# Mutating an antibody Fv against a cation transporter

The target is a cation transporter from Hyphomicrobiales, possibly just one domain of it.

Target sequence: MPYANNADLPDAVRHNLLEHAQDIYREAFNHAFAAHVGDPRQEEGAHRIAWAAVKRSYMKLGGQWVGKADTRRAFRDTARQLRSR

Starting heavy and light chains, each numbered sequentially: VH: QVQLQESGPGLVKPSETLSLTCTVSGGSISRNYWSWIRQPPGKGLEWIGYIDNKRRTNYNPSLKSRVTISVDTAKNQFSLNLNSVTAADTAVYYCARGAIIFDPDRGLIRIMDVWGQGTPVTVSS VL: DIVMTQSPLSLPVTPGEPASMSCRSSQSLQLFDDNNDLDWYLQKPGQSPQLLIYLASKRFSGVSDRFSGSGSGTNFTLKISRVEAEDVGVYYCMQTLQSSYTFGPGTKVDIK

Predicted starting complex, target first:
């Protein structure tokens, strides 16, 4: 598995995504990476697929990516997330 | 902040190996991608190849049989070896950083954002 | 192999006027998403190349908003809204779709 934990994700991913979005990214990346063994674009393609998976589930709100189903709850949590960054 | 400087001999004899080193300062070689590019006199840019943070390489197919790119993490350097050179390999050689950045539309991307000054290499008897 | 072409190869310009140049690829530079794997570089006389535009249309940090990139698929354009003397040099497009990158031949911009 290329990324066993969210802490193993690239710094740019960890910097820009909340923990649950990082879970989606990591799981989608690992699945896509395993499916494209032998492809010279294996890692690059896996990153693009992982980001697409996050975007299907999330939207950018107030400078952060939040779940589309959780938009109202995300407003209440935004201050906490900003301080943890 | 990050600076790259090419070094190596400016003159190489035909059939010998061209060896160049790029020294990285103000940042760690253990991150990002690292590329070599060349430019023959009066001509355009030609990408040679890159090495990534996991030591994986990708090379221009026209050069692949003769080229090796490597990293020395202790010296914070990466290097180019080009075997069996001819006059056609006379060029200015550049090293460049392939920075990994985040874009809202793509996610992770690589861009060649920092380049060395370039070092001229002549292949001549 | 993706072949990159650029036109014109030589572009004389007048300071203060707009300028436009084209880049064409032998196959689409889109893969896995709607983004285009096309970067633009400027090499000023006697200098190393510098990144201007990435993903066909995004300006790199510090690049003047006089520069804009557009296009998709196989056809791309770089525009300068008002040419300045410091814009002189050779402009290269480069595809990054494949693991092996390819530059176009360049458009040389000169002040007439």
């Amino acid at each position: 598995m290329p990324y066993a934990n969210n802490a193993d994700l690239p710094d740019a991913v960890r910097h820009n995504l909340l923990e649950h979005a990082q879970d989606i990214y990591r799981e989608a990346f690992n699945h896509a990476f395993a499916a494209h063994v032998g492809d010279p674009r294996q890692e690059e393609g896996a990153h693009r697929i992982a980001w697409a998976a996050v975007k299907r589930s999330y939207m950018k709100l107030g400078g952060q990516w939040v779940g589309k189903a959780d938009t109202r709850r995300a407003f209440r949590d935004t201050a906490r997330q900003l301080r943890s960054r | 902040q990050v600076q790259l400087q090419e070094s190596g001999p400016g003159l190489v004899k035909p059939s010998e190996t061209l060896s160049l080193t790029c020294t990285v300062s103000g940042g760690s070689i253990s991150r990002n991608y690292w590329s070599w590019i060349r430019q023959p006199p009066g001509k355009g840019l030609e990408w040679i190849g890159y090495i990534d943070n996991k030591r994986r390489t990708n090379y221009n197919p026209s050069l692949k049989s003769r080229v090796t790119i490597s990293v020395d993490t202790a010296k914070n350097q990466f290097s180019l070896n080009l075997n069996s050179v001819t006059a056609a390999d006379t060029a200015v050689y550049y090293c460049a950083r392939g920075a990994i950045i985040f874009d809202p539309d793509r996610g992770l991307i690589r861009i060649m954002d920092v380049w060395g000054q370039g070092t001229p290499v002549t292949v001549s008897s | 192999d993706i072949v990159m072409t650029q036109s014109p190869l030589s572009l004389p310009v007048t300071p203060g006027e707009p300028a436009s140049m084209s880049c064409r690829s032998s196959q689409s530079l889109q893969l896995f998403d709607d983004n285009n794997d096309l970067d633009w570089y400027l090499q000023k006389p006697g200098q190393s190349p510098q990144l201007l535009i990435y993903l066909a249309s995004k300006r790199f940090s510090g690049v003047s908003d006089r520069f804009s990139g557009s296009g998709s698929g196989t056809n791309f354009t770089l525009k300068i809204s008002r040419v300045e003397a410091e814009d002189v040099g050779v402009y290269y497009c480069m595809q990054t779709l494949q693991s092996s990158y390819t530059f176009g031949p360049g458009t040389k911009v000169d002040i007439k």

All structures and binding outcomes here are computed predictions, and none has been measured in an assay.

Trial 1. The heavy R110Y + light D37E form of the binder is predicted to grip the target far less tightly than the starting design, which remains the template. Originally, heavy Arg110 in CDR-H3 forms a salt bridge with target Glu44, and light Asp37 in CDR-L1 forms one with target Arg48. Tyrosine removes the positive charge, while glutamate keeps the negative one but lengthens its reach. The mutant has no reliable pose, so disrupted charge pairing is only a possible explanation.

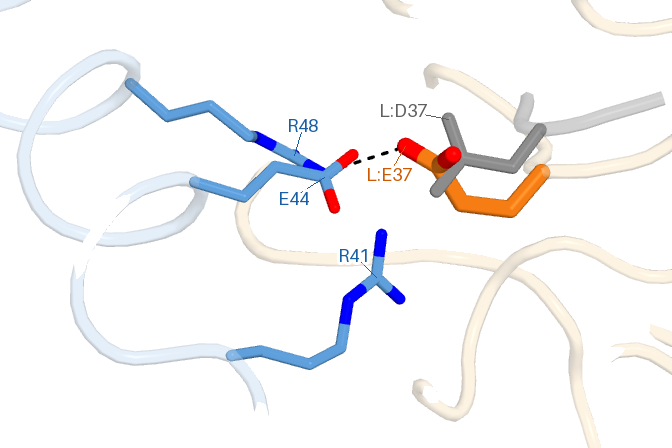
Light D37E near target Arg41, Glu44 and Arg48, with the old side chain gray, the new one orange and target residues blue. Here and below, any dashes link polar atoms that lie close in one sampled model; a bond that most other predictions lack is treated as absent in the text.

Trial 2. The binder with heavy F102M + light D33E roughly matches the template in predicted binding and is not kept. Heavy Phe102 in CDR-H3 rests against target Ala12, Asn16 and Trp51. Methionine covers the same patch and adds target Val13, suggesting that a flexible hydrophobic chain can stand in for the ring. In CDR-L1, light Asp33 only grazes target Arg48, and glutamate finds no lasting partner.

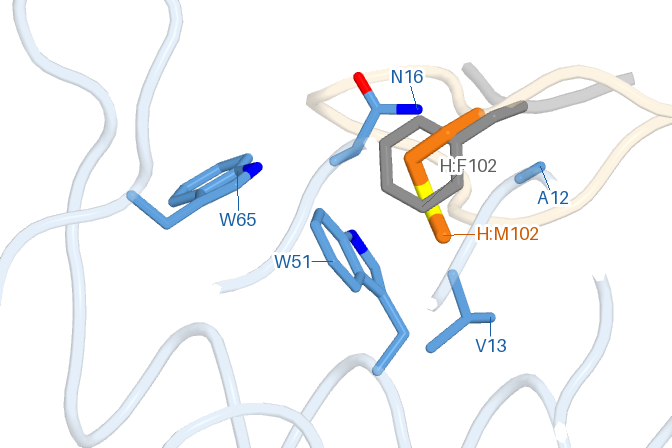
Heavy F102M with target Ala12, Val13, Asn16, Trp51 and Trp65.

Trial 3. The binder bearing heavy R31K + light L97V is predicted to engage the target more tightly than the template does, and it becomes the new template. Heavy Arg31 in CDR-H1 has a salt bridge to target Asp11, which lysine merely brushes. Light Val97 in CDR-L3 retains leucine's backbone hydrogen bond to target Arg41, as a main-chain interaction can when the side chain shrinks. These contacts do not explain the gain, and neither mutation can be credited alone.

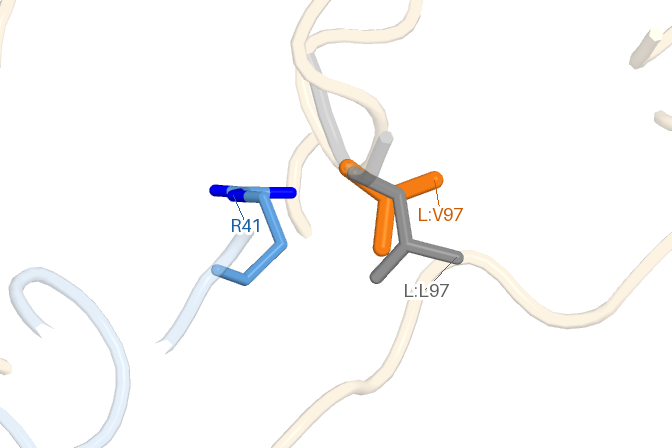
Light L97V beside target Arg41.

Trial 4. The heavy G98S + light D33E form is expected to hold the target less tightly, so the template stays. Neither glycine nor serine at heavy 98 in CDR-H3 makes steady contact with the target, and light Glu33 again gives up aspartate's faint touch on target Arg48. The contacts reveal little, though replacing glycine could restrict the shapes available to the loop.

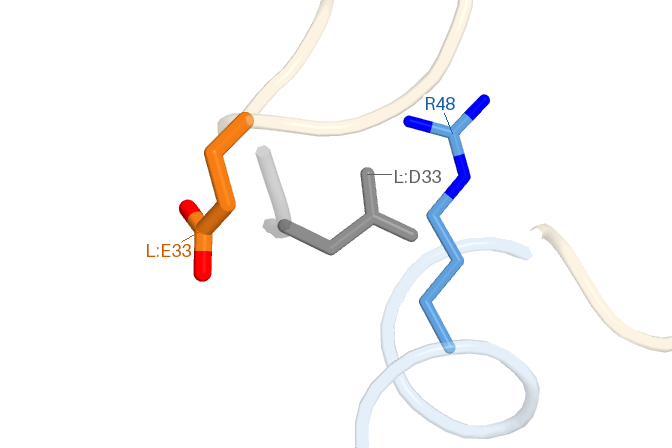
Light D33E near target Arg48.

Trial 5. The binder with heavy R110G + light S99I falls far short of the template in predicted binding and is dropped. Glycine removes the side chain that pairs heavy Arg110 with target Glu44. Isoleucine adds branched bulk in CDR-L3, where light Ser99 lightly touches target Arg41. No dependable pose emerges, but this second setback involving heavy Arg110 suggests that its charge matters.

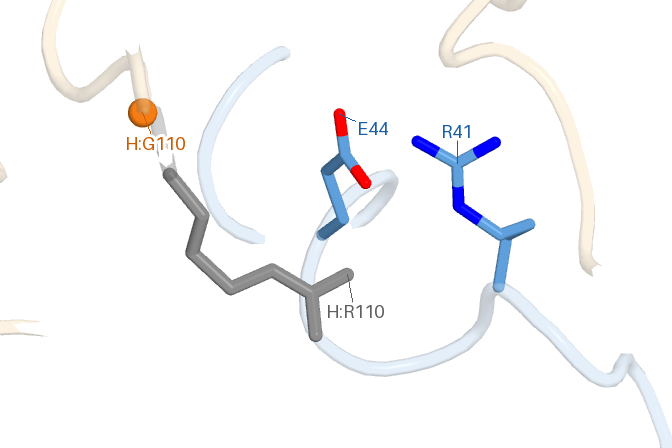
Heavy R110G with target Arg41 and Glu44.

Trial 6. The binder bearing heavy D105N + light D37G is modelled to engage the target far less tightly than the template does, and it is set aside. Heavy Asn105 in CDR-H3 preserves aspartate's backbone hydrogen bond to target Lys55, whereas light Gly37 loses the salt bridge to target Arg48. Heavy Arg106 and Leu108 gain backbone hydrogen bonds to that arginine but shed some packing. The lost bridge is a plausible cause, although neutralizing heavy Asp105 near a lysine may also cost something.

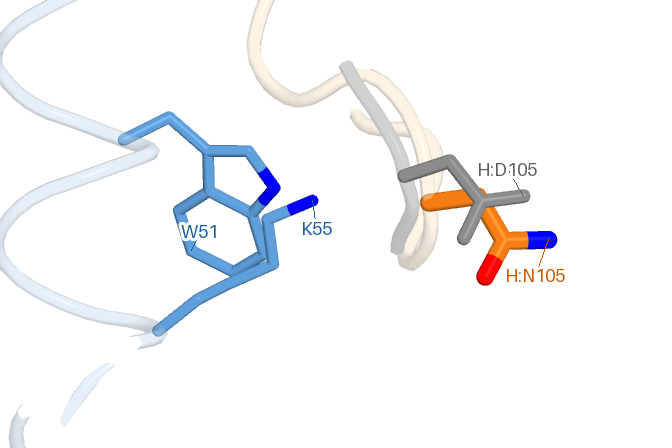
Heavy D105N beside target Trp51 and Lys55.

Trial 7. The heavy R106Y + light V97L form has a weaker predicted grip, leaving the template unchanged. Heavy Arg106 in CDR-H3 lies against target Arg48 despite their like charges; tyrosine ends that pairing and only skims target Trp51. The restored light Leu97 keeps the backbone bond to target Arg41. However, backbone hydrogen bonds from heavy Pro104 to target Trp51 and from light Leu31 to target Arg48 disappear, perhaps outweighing any relief from repulsion.

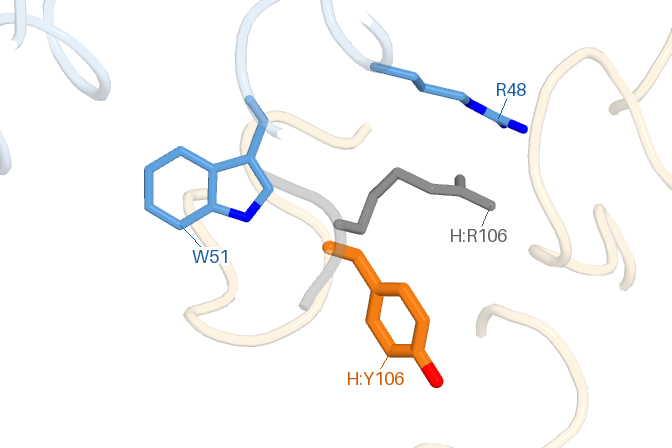
Heavy R106Y with target Arg48 and Trp51.

Trial 8. The binder with heavy R110Q + light L31M is predicted to underperform the template by a wide margin and is discarded. Glutamine is long and polar but uncharged, and it keeps no steady contact in place of heavy Arg110's bridge to target Glu44. In CDR-L1, light Met31 packs against target Arg41 and Arg48 but lacks leucine's backbone bond to the latter. Heavy Asp52 also ends up near the similarly charged target Glu43. Polarity alone appears insufficient at heavy 110, though the light mutation may share the blame.

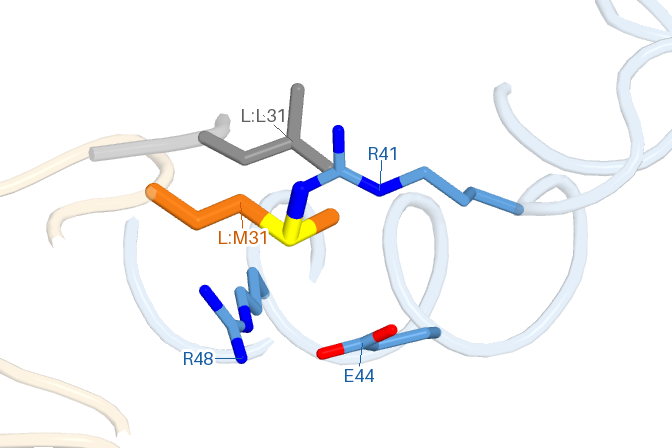
Light L31M among target Arg41, Glu44 and Arg48.

Trial 9. The binder bearing heavy K54R + heavy I100Y + light D37E is computed to engage the target about as tightly as the template does, and it is not adopted. In CDR-H2, heavy Lys54 hardly reaches the target, but arginine forms a salt bridge with target Glu43, hydrogen bonds to Pro2 and Tyr3, and packs against Pro2 and Phe33. In CDR-H3, heavy Tyr100 meets target Pro10 and His47 and hydrogen bonds to Glu43, where isoleucine has no stable contact. Light Glu37 loses the bridge to target Arg48, so gains and losses may cancel.

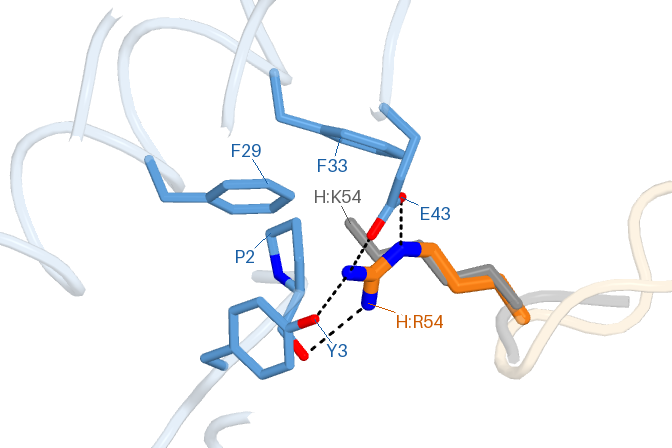
Heavy K54R with target Pro2, Tyr3, Phe29, Phe33 and Glu43, the old binder overlaid on the new pose.

Trial 10. The light D33E + D37E + Q98S form is predicted to grip the target much less tightly, so the template stands. Light Glu33 loses touch with target Arg48, and light 98 in CDR-L3 trades a marginal contact with target Arg41 for one with Pro40. Light Glu37 keeps the Arg48 bridge this time but also approaches target Glu44. The pose shifts, and light Leu31 loses its backbone bond to target Arg48. With opposite charges so close on the target, the longer acid may be harder to place than aspartate.

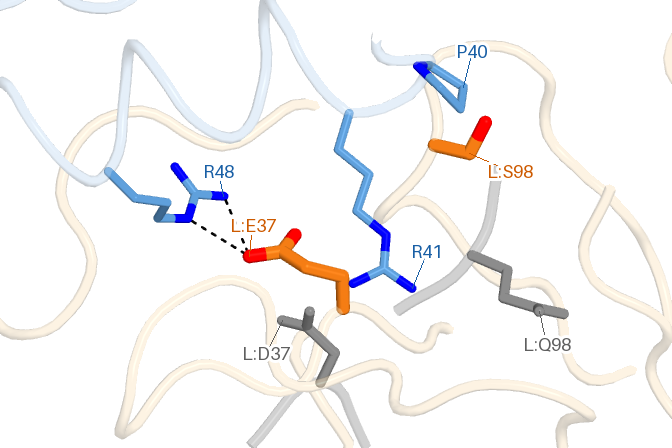
Light D37E + Q98S with target Pro40, Arg41 and Arg48.

Trial 11. The binder with heavy R106Y + light L31Y + light Q98S outbinds the template in the prediction and replaces it. Heavy Tyr106 again removes a positive charge beside target Arg48 and just brushes Trp51. Light Tyr31 exchanges leucine's contacts with target Arg41 and Arg48 for a hydrogen bond to Asp39, while light Ser98 has no steady contact. Light Phe32 moves from target Arg48 to Arg41 and Ile49, and light Asp33 gains a salt bridge to Arg48. Since R106Y and Q98S each appear earlier in losing combinations, the benefit may come from light Tyr31 or from the mutations acting together.

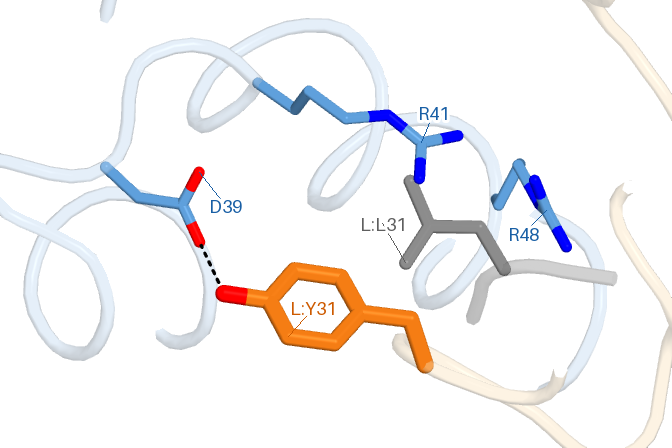
Light L31Y with target Asp39, Arg41 and Arg48.

Trial 12. The binder bearing heavy G107A + L108M is expected to engage the target far less tightly than the template does, and it is not retained. In CDR-H3, heavy Leu108 sits against target Pro10, Val13 and His47, but methionine keeps only His47. Heavy Ala107 presses on target Trp51, which glycine scarcely touches. Heavy Phe102 loses target Asn16 and light Tyr31 loses target Asp39, although heavy Asp105 gains a bridge to target Lys60. The added methyl may displace the loop, or methionine may fit less well than branched leucine.

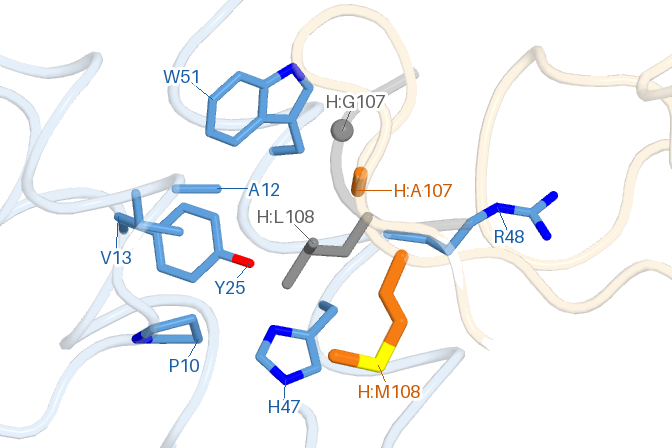
Heavy G107A + L108M with target Pro10, Val13, His47, Arg48 and Trp51.

Trial 13. The heavy I100Y + light D33E form is predicted to grip the target more tightly and becomes the template. Where isoleucine makes no steady contact, heavy Tyr100 packs against target Glu43, Glu44 and His47, and hydrogen bonds to Glu43 and the Glu44 backbone. Heavy Tyr33 also bonds to target Glu43 as heavy Lys54 loses its bridge there, and heavy Ile109 gains packing on target Arg48. Light Glu33 surrenders the Arg48 bridge and only grazes target Ala52 and Arg56. The new tyrosine, offering both a broad ring and a hydroxyl, is the likelier contributor, though it is not tested alone.

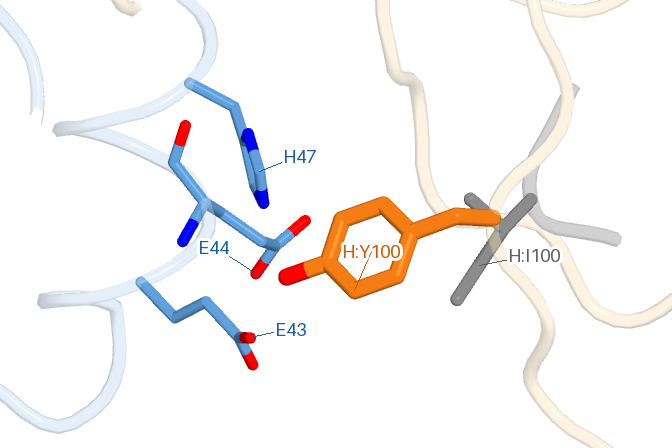
Heavy I100Y against target Glu43, Glu44 and His47.

Trial 14. The binder with heavy F102L + G107A trails the template badly in predicted binding and is dropped. Heavy Leu102 keeps target Asn16 and Trp51 but misses Ala12, which phenylalanine reaches. Heavy Ala107 now presses on target Arg48 as well as Trp51, while heavy Tyr100 and Ile109 lose packing. New salt bridges from heavy Lys31 to target Asp11 and heavy Arg56 to target Glu43 evidently do not compensate. G107A recurs in a large loss, suggesting little room for a side chain there.

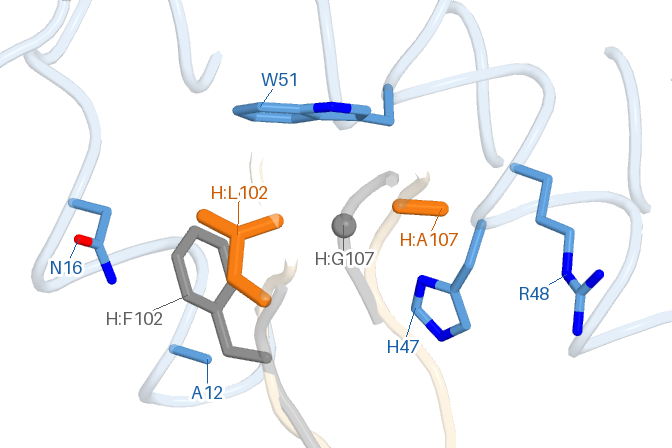
Heavy F102L + G107A with target Ala12, Asn16, His47, Arg48 and Trp51.

Trial 15. The binder bearing heavy Y100A + light L55R is modelled to engage the target less tightly than the template does, so the template is kept. Alanine removes heavy Tyr100's packing and hydrogen bonds, leaving a faint touch on target Ala12, and heavy Tyr33 loses its bond to target Glu43. In CDR-L2, light Leu55 just reaches target Arg48; arginine bridges to target Glu44 but brings a like charge near Arg48. The result supports a role for the tyrosine without separating its removal from the added repulsion.

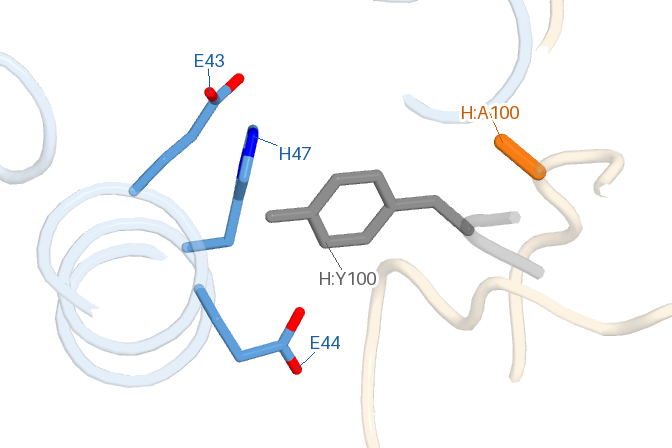
Heavy Y100A with target Glu43, Glu44 and His47.

Trial 16. The heavy N58Y + G107S + L108R form has a far weaker predicted grip and is set aside. Tyrosine enlarges heavy Asn58 in CDR-H2, which lightly touches target Pro40. Serine adds a side chain beside target Trp51, and arginine puts a charge where heavy Leu108 meets the largely nonpolar surface of target Pro10, Val13 and His47. Without a trustworthy pose, crowding and an unpaired charge remain conjectures.

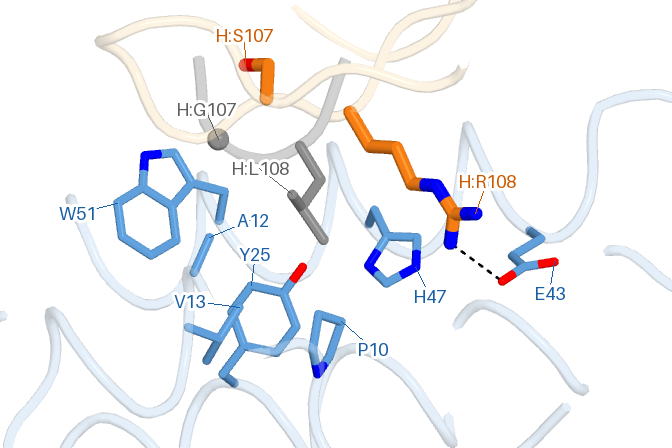
Heavy G107S + L108R with target Pro10, Val13, His47 and Trp51.

Trial 17. The binder with heavy R110Y + light Y31F + light N35D is predicted to underperform the template and is not kept. Heavy Tyr110 preserves arginine's packing on target Glu44 but cannot form its salt bridge, and heavy Tyr100 loses its hydrogen bond to target Glu43. Light Phe31 packs against target Arg41, Gly45 and Arg48 just as tyrosine does. In CDR-L1, light Asp35 turns asparagine's hydrogen bond with target Arg48 into a salt bridge. That gain apparently cannot offset the losses around heavy 110.

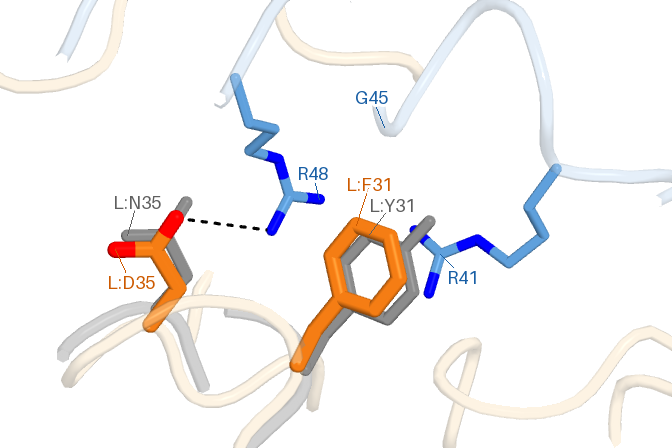
Light Y31F + N35D with target Arg41, Gly45 and Arg48.

The best design is the template from trial 13, carrying heavy R31K + I100Y + R106Y and light L31Y + D33E + L97V + Q98S. It has a confidently modelled interface and is predicted to bind far better than the start.

Final sequences: VH: QVQLQESGPGLVKPSETLSLTCTVSGGSISKNYWSWIRQPPGKGLEWIGYIDNKRRTNYNPSLKSRVTISVDTAKNQFSLNLNSVTAADTAVYYCARGAYIFDPDYGLIRIMDVWGQGTPVTVSS VL: DIVMTQSPLSLPVTPGEPASMSCRSSQSLQYFEDNNDLDWYLQKPGQSPQLLIYLASKRFSGVSDRFSGSGSGTNFTLKISRVEAEDVGVYYCMQTVSSSYTFGPGTKVDIK

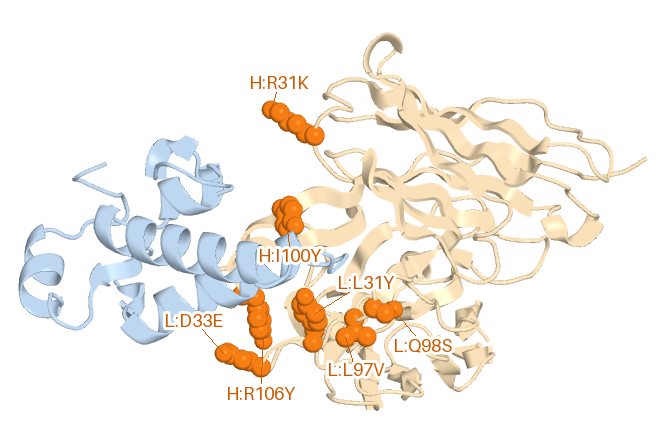
The final complex, with the target pale blue, the binder pale orange and side chains that differ from the start as orange spheres.

The predictions favor a binder that meets the target's acidic Glu43 and Glu44 with hydrogen bond donors and a positive charge: tyrosines at heavy 33 and 100, and arginine at heavy 110. For target Arg41 and Arg48, they favor the short acid at light 37, supported by light Asn35, aromatic rings at light 31 and 32, and heavy Ile109. The patch around target Pro10, Ala12, Val13 and Trp51 appears to suit leucine at heavy 108 and phenylalanine, or possibly methionine, at heavy 102. Backbone hydrogen bonds complete the interface, from heavy Pro104 and Asp105 to target Trp51 and Lys55, and from light Thr96 and Val97 to target Arg41.

Because mutations are always tested in groups, each preference is an inference. The predictions argue against removing the charge at heavy 110, giving heavy Gly107 a side chain, replacing heavy Leu108, and lengthening or removing the acid at light 37. They also counsel caution with positive charges beside target Arg48, and with new salt bridges that come at the expense of CDR-H3 packing.